An arginine flanked by three histidines on one helix marked the binding site on the target, an HTH merR-type domain-containing protein from Actinomycetes. Nearby strands carried more arginines, giving the site a strongly basic character. The starting design was a helical minibinder of 66 residues. All structures and effects on binding described here were computed, and however reasonable they appear, none was measured.

Target sequence: MKSTPEPGPTLAIGDTAARFGLAAHVLRHWEHVGLLRPDRDGAGRRRYGEADAARIRIILRAKEAGLPLDDIAALLADADPRTRRATLRRRQAALEAELARTRAALDLVTCALSCTHDDPTHCPHFRDTLGGARPGTARGARREESLRC

Starting binder sequence: NAEERVAAIKEELEEALENGISAPEFYEMQDKLFEKYGMTKEEREDGDVVFDKLLREYQERRRRRQ

Predicted starting complex, target first:
Amino acid sequence: MKSTPEPGPTLAIGDTAARFGLAAHVLRHWEHVGLLRPDRDGAGRRRYGEADAARIRIILRAKEAGLPLDDIAALLADADPRTRRATLRRRQAALEAELARTRAALDLVTCALSCTHDDPTHCPHFRDTLGGARPGTARGARREESLRC
Amino acid sequence: NAEERVAAIKEELEEALENGISAPEFYEMQDKLFEKYGMTKEEREDGDVVFDKLLREYQERRRRRQ
Repeated sequence: MKSTPEPGPTLAIGDTAARFGLAAHVLRHWEHVGLLRPDRDGAGRRRYGEADAARIRIILRAKEAGLPLDDIAALLADADPRTRRATLRRRQAALEAELARTRAALDLVTCALSCTHDDPTHCPHFRDTLGGARPGTARGARREESLRC
Repeated sequence: NAEERVAAIKEELEEALENGISAPEFYEMQDKLFEKYGMTKEEREDGDVVFDKLLREYQERRRRRQ
């Protein structure tokens, strides 16, 4: 198929916002912070095409994944690859740290749930799980024998 | 009429800008005022042009002054 790219239909801000379940002011704000750059018609009104729609979908998915708007802007920036890479590496490190903290918290909760005592803080097994804060601390993880926490 | 409603909205937005409203708050207030004054879809699109210019001019004046 021989194709000249057909200029796709464009939508006004209200129709675009409705398409994505957003309030119009959200799209204005995203433009203000540099996440979007819709075309303007001859009267200066915003016109959103399919490229804008694709960008909106990416922004929504990144927000759902927990990225702040500044990081999303860095992800979508196309003018400075070095700055984008540095920002993404910083965000990667922050996410790795959050994951480690969440894993540690999950381990503590899981240990407490496995405890049969009325008060897990008196459970030796739970207290051992809390004590693994220093390098070289070995919890002495033998094959789990049947323990009464 | 529509011109009177745009002028009323513009006055409210100008007052809010003088009181230090942020850009995201400006955009949200704009939407609320469109609802308050019963602006049609076409009127909101035309109003967007006016209020985008208002915000841009206000920010340029602040930046130049700073």

The binder's second helix lay against that arginine, R28, and the target histidines H25, H29 and H32. Its third helix faced the target's strands, including R40, R45 and R46. All mutations were in the binder, and each mutant was built on and compared with the current lead, initially the starting design.

The first mutant combined Y27L and Q59K. Y27 had packed against target H25, R28, H29 and H32 and shared a backbone hydrogen bond with R28, while Q59 only grazed H32. The mutant was inferior by the score. Leucine kept the R28 and H29 contacts but lost H25 and H32, and lysine settled against H32. Reduced histidine coverage may have contributed, although the two mutations were not separated.

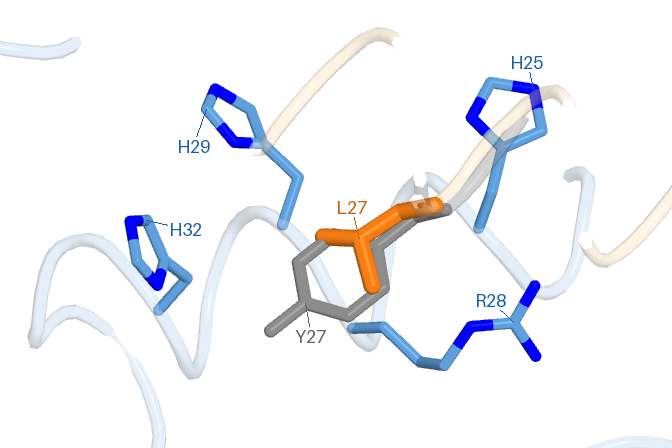
Y27L with target H25, R28, H29 and H32, showing the old side chain in gray, the new one in orange and target residues in blue. Only one of the repeated predictions is pictured each time, with dashes for its possible hydrogen bonds; the text counts only contacts that most of the models share.

Y27Q and Q59N placed amides at the same two positions, replacing the ring that spanned the target's histidines and the glutamine at the edge of H32. A weaker binder was expected. Q27 retained only its packing and backbone bond with R28, and N59 remained marginal. Loss of the histidine contacts was a plausible cause, with the share of each mutation unknown.

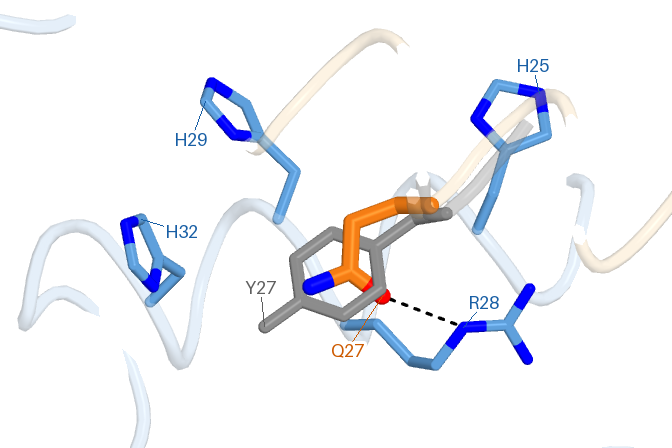
Y27Q beside target H25, R28, H29 and H32.

Q30Y replaced a glutamine that rested against target R28. This mutant was far inferior by the score, and no reliable bound arrangement was obtained. Its contacts therefore could not be read, though a bulky ring may have crowded the arginine and the binder carboxylates paired with it.

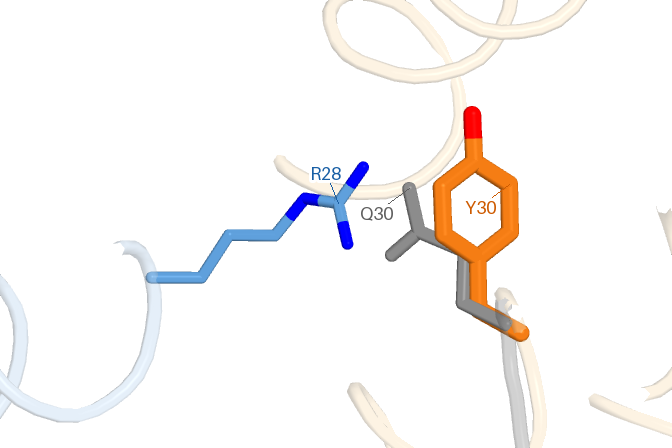
Q30Y and target R28.

E28D shortened an acidic side chain that lay against target H25. The result was expected to bind more weakly. Aspartate still touched H25, while the backbone bond between binder Y27 and target R28 disappeared. A small shift in helix placement was possible, but the contacts offered no firm explanation.

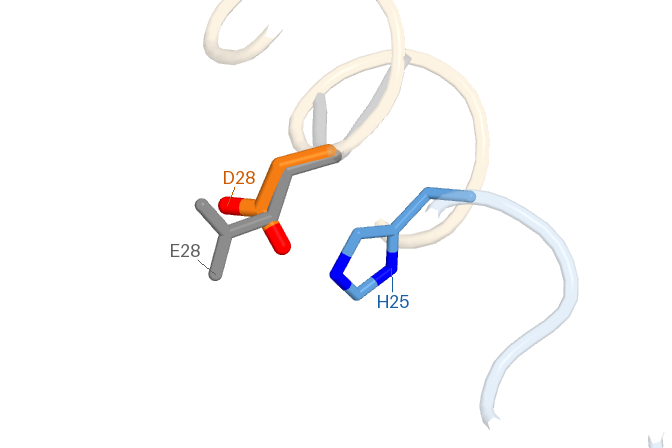
E28D and target H25.

E28Q was paired with D46F, altering both the residue against target H25 and an aspartate that formed a salt bridge with target R45. By the score, the pair was inferior. Q28 still packed on H25, whereas F46 found no stable partner. The lost bridge was a likely cost, but removal of the charge at binder position 28 could also have mattered.

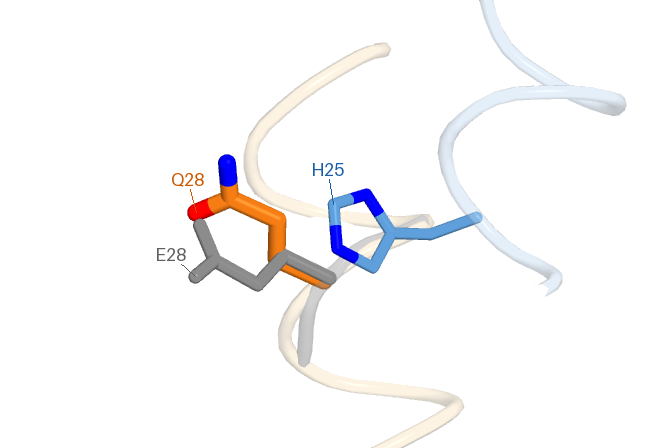
E28Q and target H25.

D48F substituted an aromatic ring for an aspartate that bridged target R28 and R46. The mutant was expected to be a weaker binder. Phenylalanine packed against target I13 and R28, and binder Q30 gained a hydrogen bond to R28. These additions apparently did not compensate for a carboxylate that had linked the target's helix and strand arginines.

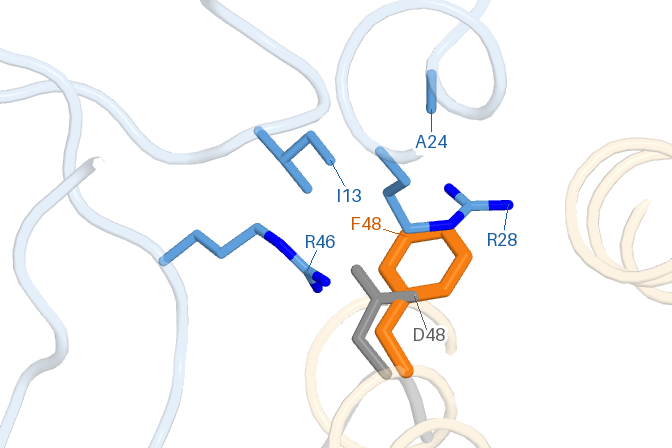
D48F among target I13, A24, R28 and R46.

Q59R changed only the glutamine that brushed target H32. The score was essentially unchanged, and the starting design remained the current lead. Arginine packed more fully against H32, suggesting that extra contact alone was worth little there, or was offset by bringing positive charge to a basic surface.

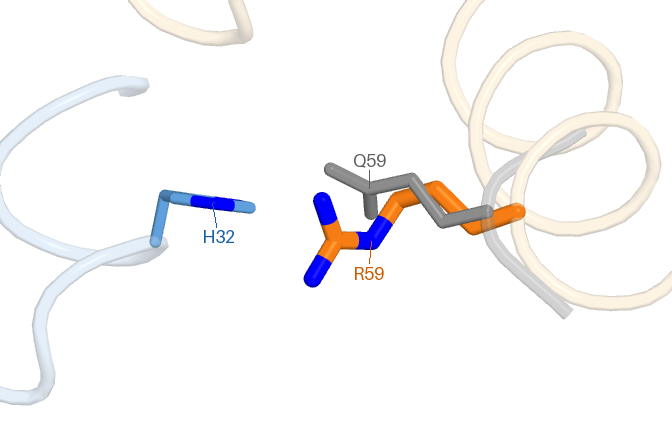
Q59R and target H32.

Y27D exchanged the ring lying across target H25, R28, H29 and H32 for a short acid. Predicted binding was comparable to that of the current lead, and the mutation was not retained. Aspartate kept the H25 and R28 contacts, including the backbone bond, and formed a hydrogen bond to H32. It lost H29, and binder A23 no longer touched H32. The new bond and a charge suited to the site may have balanced the lost packing.

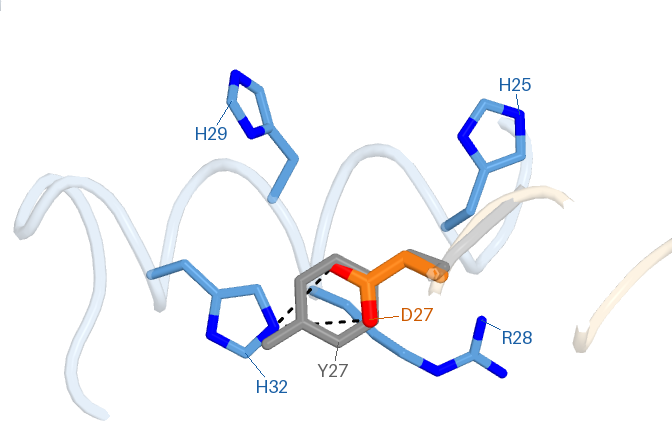
Y27D with target H25, R28, H29 and H32.

D52V put a branched hydrophobic residue in place of the aspartate that formed salt bridges with target R40 and R46. A much weaker binder was expected, and the complex could not be modelled with confidence. Valine had no means of pairing with either arginine, which probably removed an anchor for the third helix.

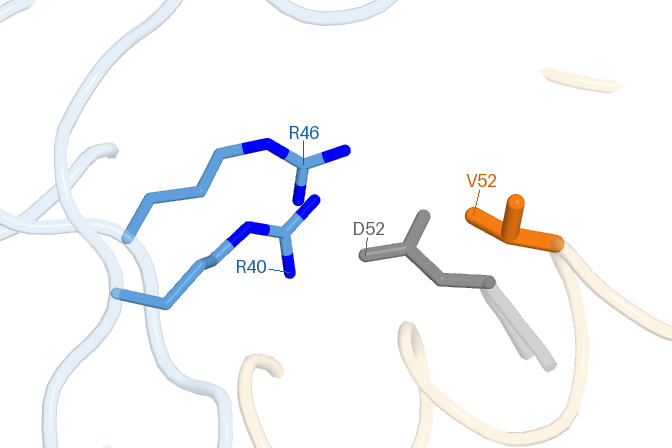
D52V beside target R40 and R46.

D52Q replaced the same partner of target R40 and R46 with a neutral amide. It was markedly inferior by the score and also gave no dependable binding geometry. Because glutamine can form hydrogen bonds, polarity alone seemed insufficient, pointing to a need for the charge or compact shape of aspartate.

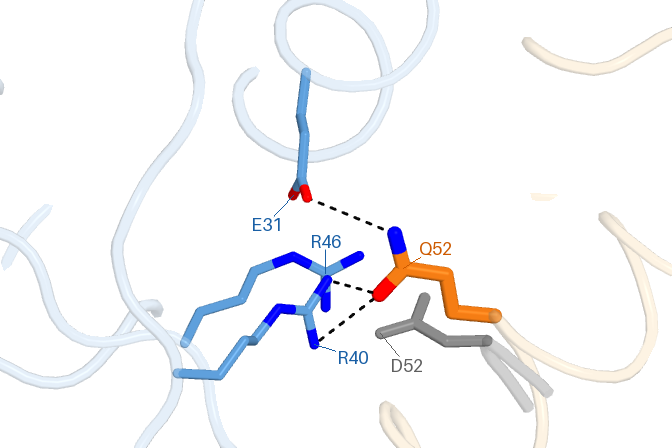
D52Q near target E31, R40 and R46.

D52Y introduced a large ring with a hydroxyl where aspartate had engaged target R40 and R46. This mutant was expected to bind far more weakly, and its placement on the target was uncertain. Tyrosine can stack with arginine, but that capacity evidently did not replace the salt bridges.

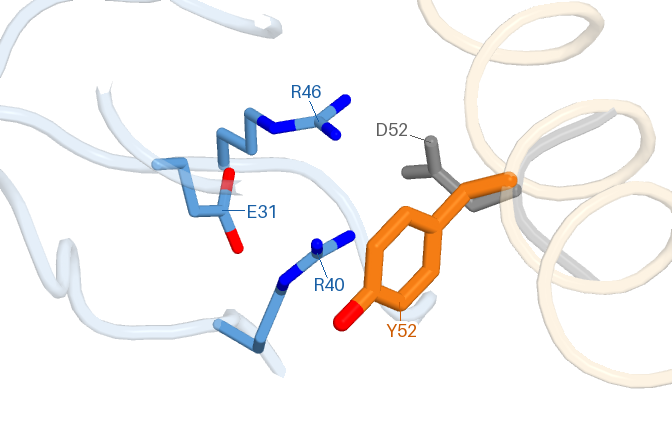
D52Y near target E31, R40 and R46.

P24Y and V49Y added tyrosines to both interface helices. P24 had touched target H29, and V49 had lain against target G44 and R45. The mutant was about level by the score and was not carried forward. Y24 packed on H25 and H29 and hydrogen-bonded to H25, while Y49 made no lasting contact. Elsewhere, binder D31 gained a hydrogen bond to H25 and binder L55 reached H32, but Y27 lost its backbone bond with target R28. Gains and losses may have cancelled.

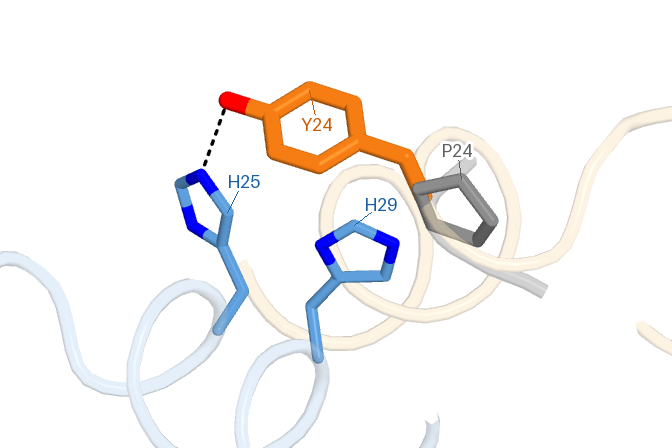
P24Y with target H25 and H29.

Q59E converted the amide at the fringe of target H32 into a carboxylate. The mutant was superior by the score and became the current lead. E59 formed a hydrogen bond to H32, and binder E45 gained a salt bridge with target R47. Since arginine at position 59 had touched H32 without benefit, the gain probably reflected a good hydrogen-bond acceptor and added negative charge facing a basic target.

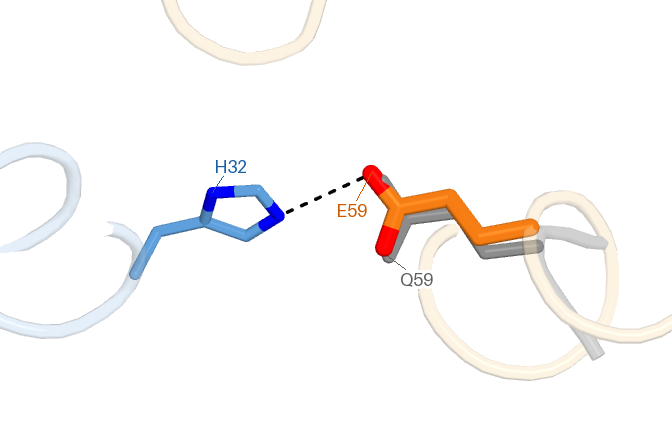
Q59E and target H32.

D48I, made with E59 in place, replaced the aspartate shared by target R28 and R46 with a branched hydrocarbon. The expected result was a much weaker binder. Isoleucine packed only on R28, and although binder Q30 gained a hydrogen bond to that arginine, the bridge from binder E45 to target R47 was lost. As with phenylalanine, nonpolar contact appeared a poor substitute for charge pairing.

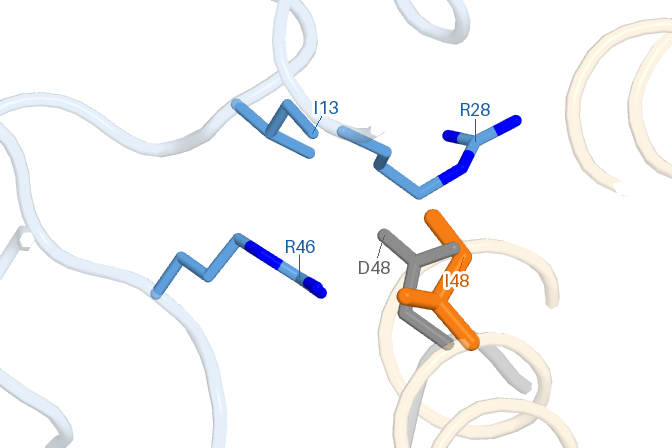
D48I among target I13, R28 and R46.

E45D was combined with D52Y. E45 had packed on target A12 and R45 and bridged to R47, while D52 paired with R40 and R46. The score placed this mutant as far inferior. D45 kept only the R45 contact, and Y52 rested on R40 without either bridge, although binder Y27 gained a hydrogen bond to target H32. D52Y alone had already caused a large drop, so the cost of shortening E45 could not be determined.

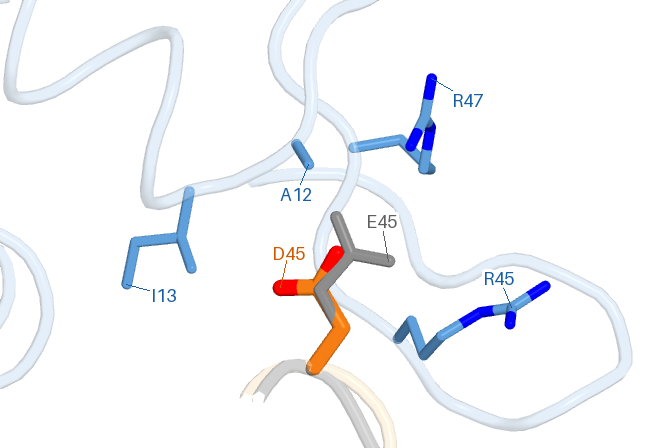
E45D with target A12, I13, R45 and R47.

Y27F and K41S removed the hydroxyl from the ring spanning target H25, R28, H29 and H32, together with a lysine that had formed a salt bridge with target D15. This mutant was expected to be a stronger binder and became the current lead. F27 kept all of the ring's packing partners without the backbone bond to R28, and S41 had no persistent target contact. The hydroxyl seemed dispensable, and losing a positive charge may have suited the basic target. Neither mutation could be credited individually, and the contacts alone did not explain the gain.

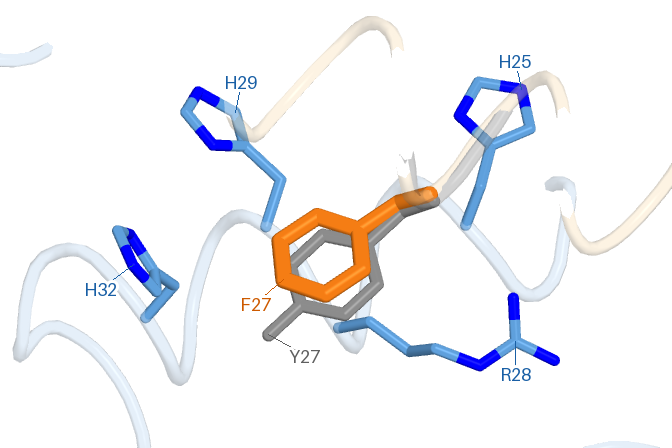
Y27F with target H25, R28, H29 and H32.

N19A altered a residue in the binder's first helix that had no regular contact with the target. The score showed no appreciable change, and the current lead was kept. Alanine likewise made no contact, consistent with a position outside the interface.

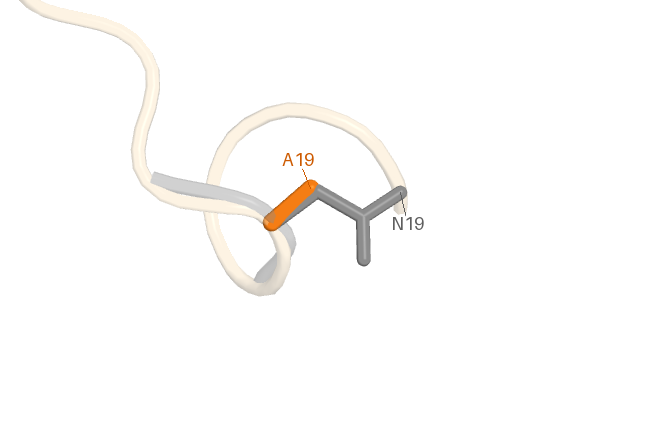
N19A, with no target residue close enough to be drawn.

P24A and D48E changed the proline against target H29 and the aspartate bridging target R28 and R46. Binding was expected to be similar, and neither mutation was adopted. Alanine still touched H29, while glutamate preserved both salt bridges and packed on target I13 and R28. Set against the hydrophobic replacements, this suggested that charge mattered more than length at position 48.

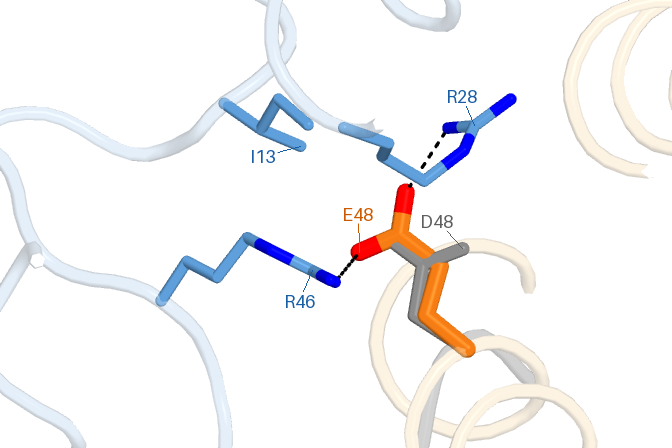
D48E among target I13, R28 and R46.

F27N and D52Y replaced both the ring covering target H25, R28, H29 and H32 and the aspartate paired with R40 and R46. The mutant was greatly inferior by the score. N27 packed on H25 and R28 and made hydrogen bonds with R28, one involving the backbone, but lost H29 and H32. Y52 merely lay against R40. The lost salt bridges could have accounted for the drop, leaving the effect of F27N unresolved.

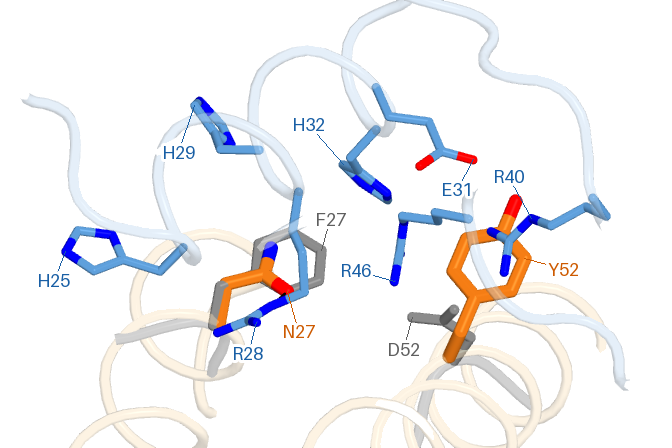
F27N and D52Y with target H25, R28, H29, E31, H32, R40 and R46.

The best design overall carried Y27F, K41S and Q59E. It was far superior to the starting design by the score, and its interface was predicted with confidence.

Final binder sequence: NAEERVAAIKEELEEALENGISAPEFFEMQDKLFEKYGMTSEEREDGDVVFDKLLREYEERRRRRQ

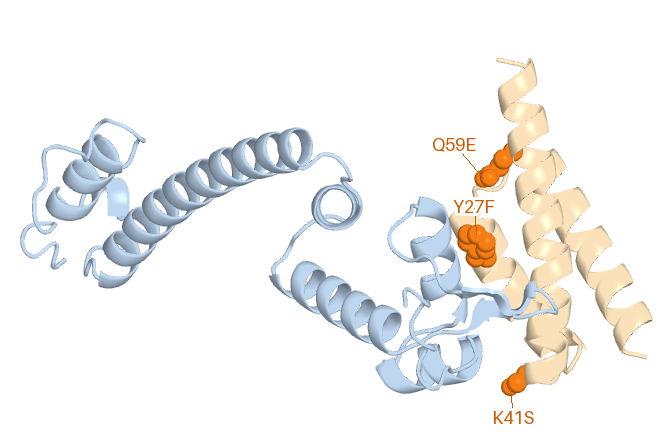
The final complex, with the target in pale blue, the binder in pale orange and side chains that differ from the start as orange spheres.

Overall, the predictions favored a binder that met the target's arginines with carboxylates. Binder D52, paired with R40 and R46, tolerated none of the replacements tried. Position 48 needed an acid between target R28 and R46, with either aspartate or glutamate appearing suitable. Binder D31, never varied, also bridged to R28 and hydrogen-bonded to the H25 backbone, while binder E45 and D46 engaged target R47 and R45, respectively.

Along the target's histidines, the predictions favored phenylalanine at binder position 27, with the caveat that it arrived alongside K41S; aspartate had roughly matched the original tyrosine. Glutamate was preferred at binder position 59, facing H32, and was best left in place at position 28, facing H25. The changes to avoid were uncharged replacements at binder positions 48 and 52, a bulky ring at position 30 and, less certainly, loss of the acid at position 46 or a residue at position 27 that gave up both H25 and H32.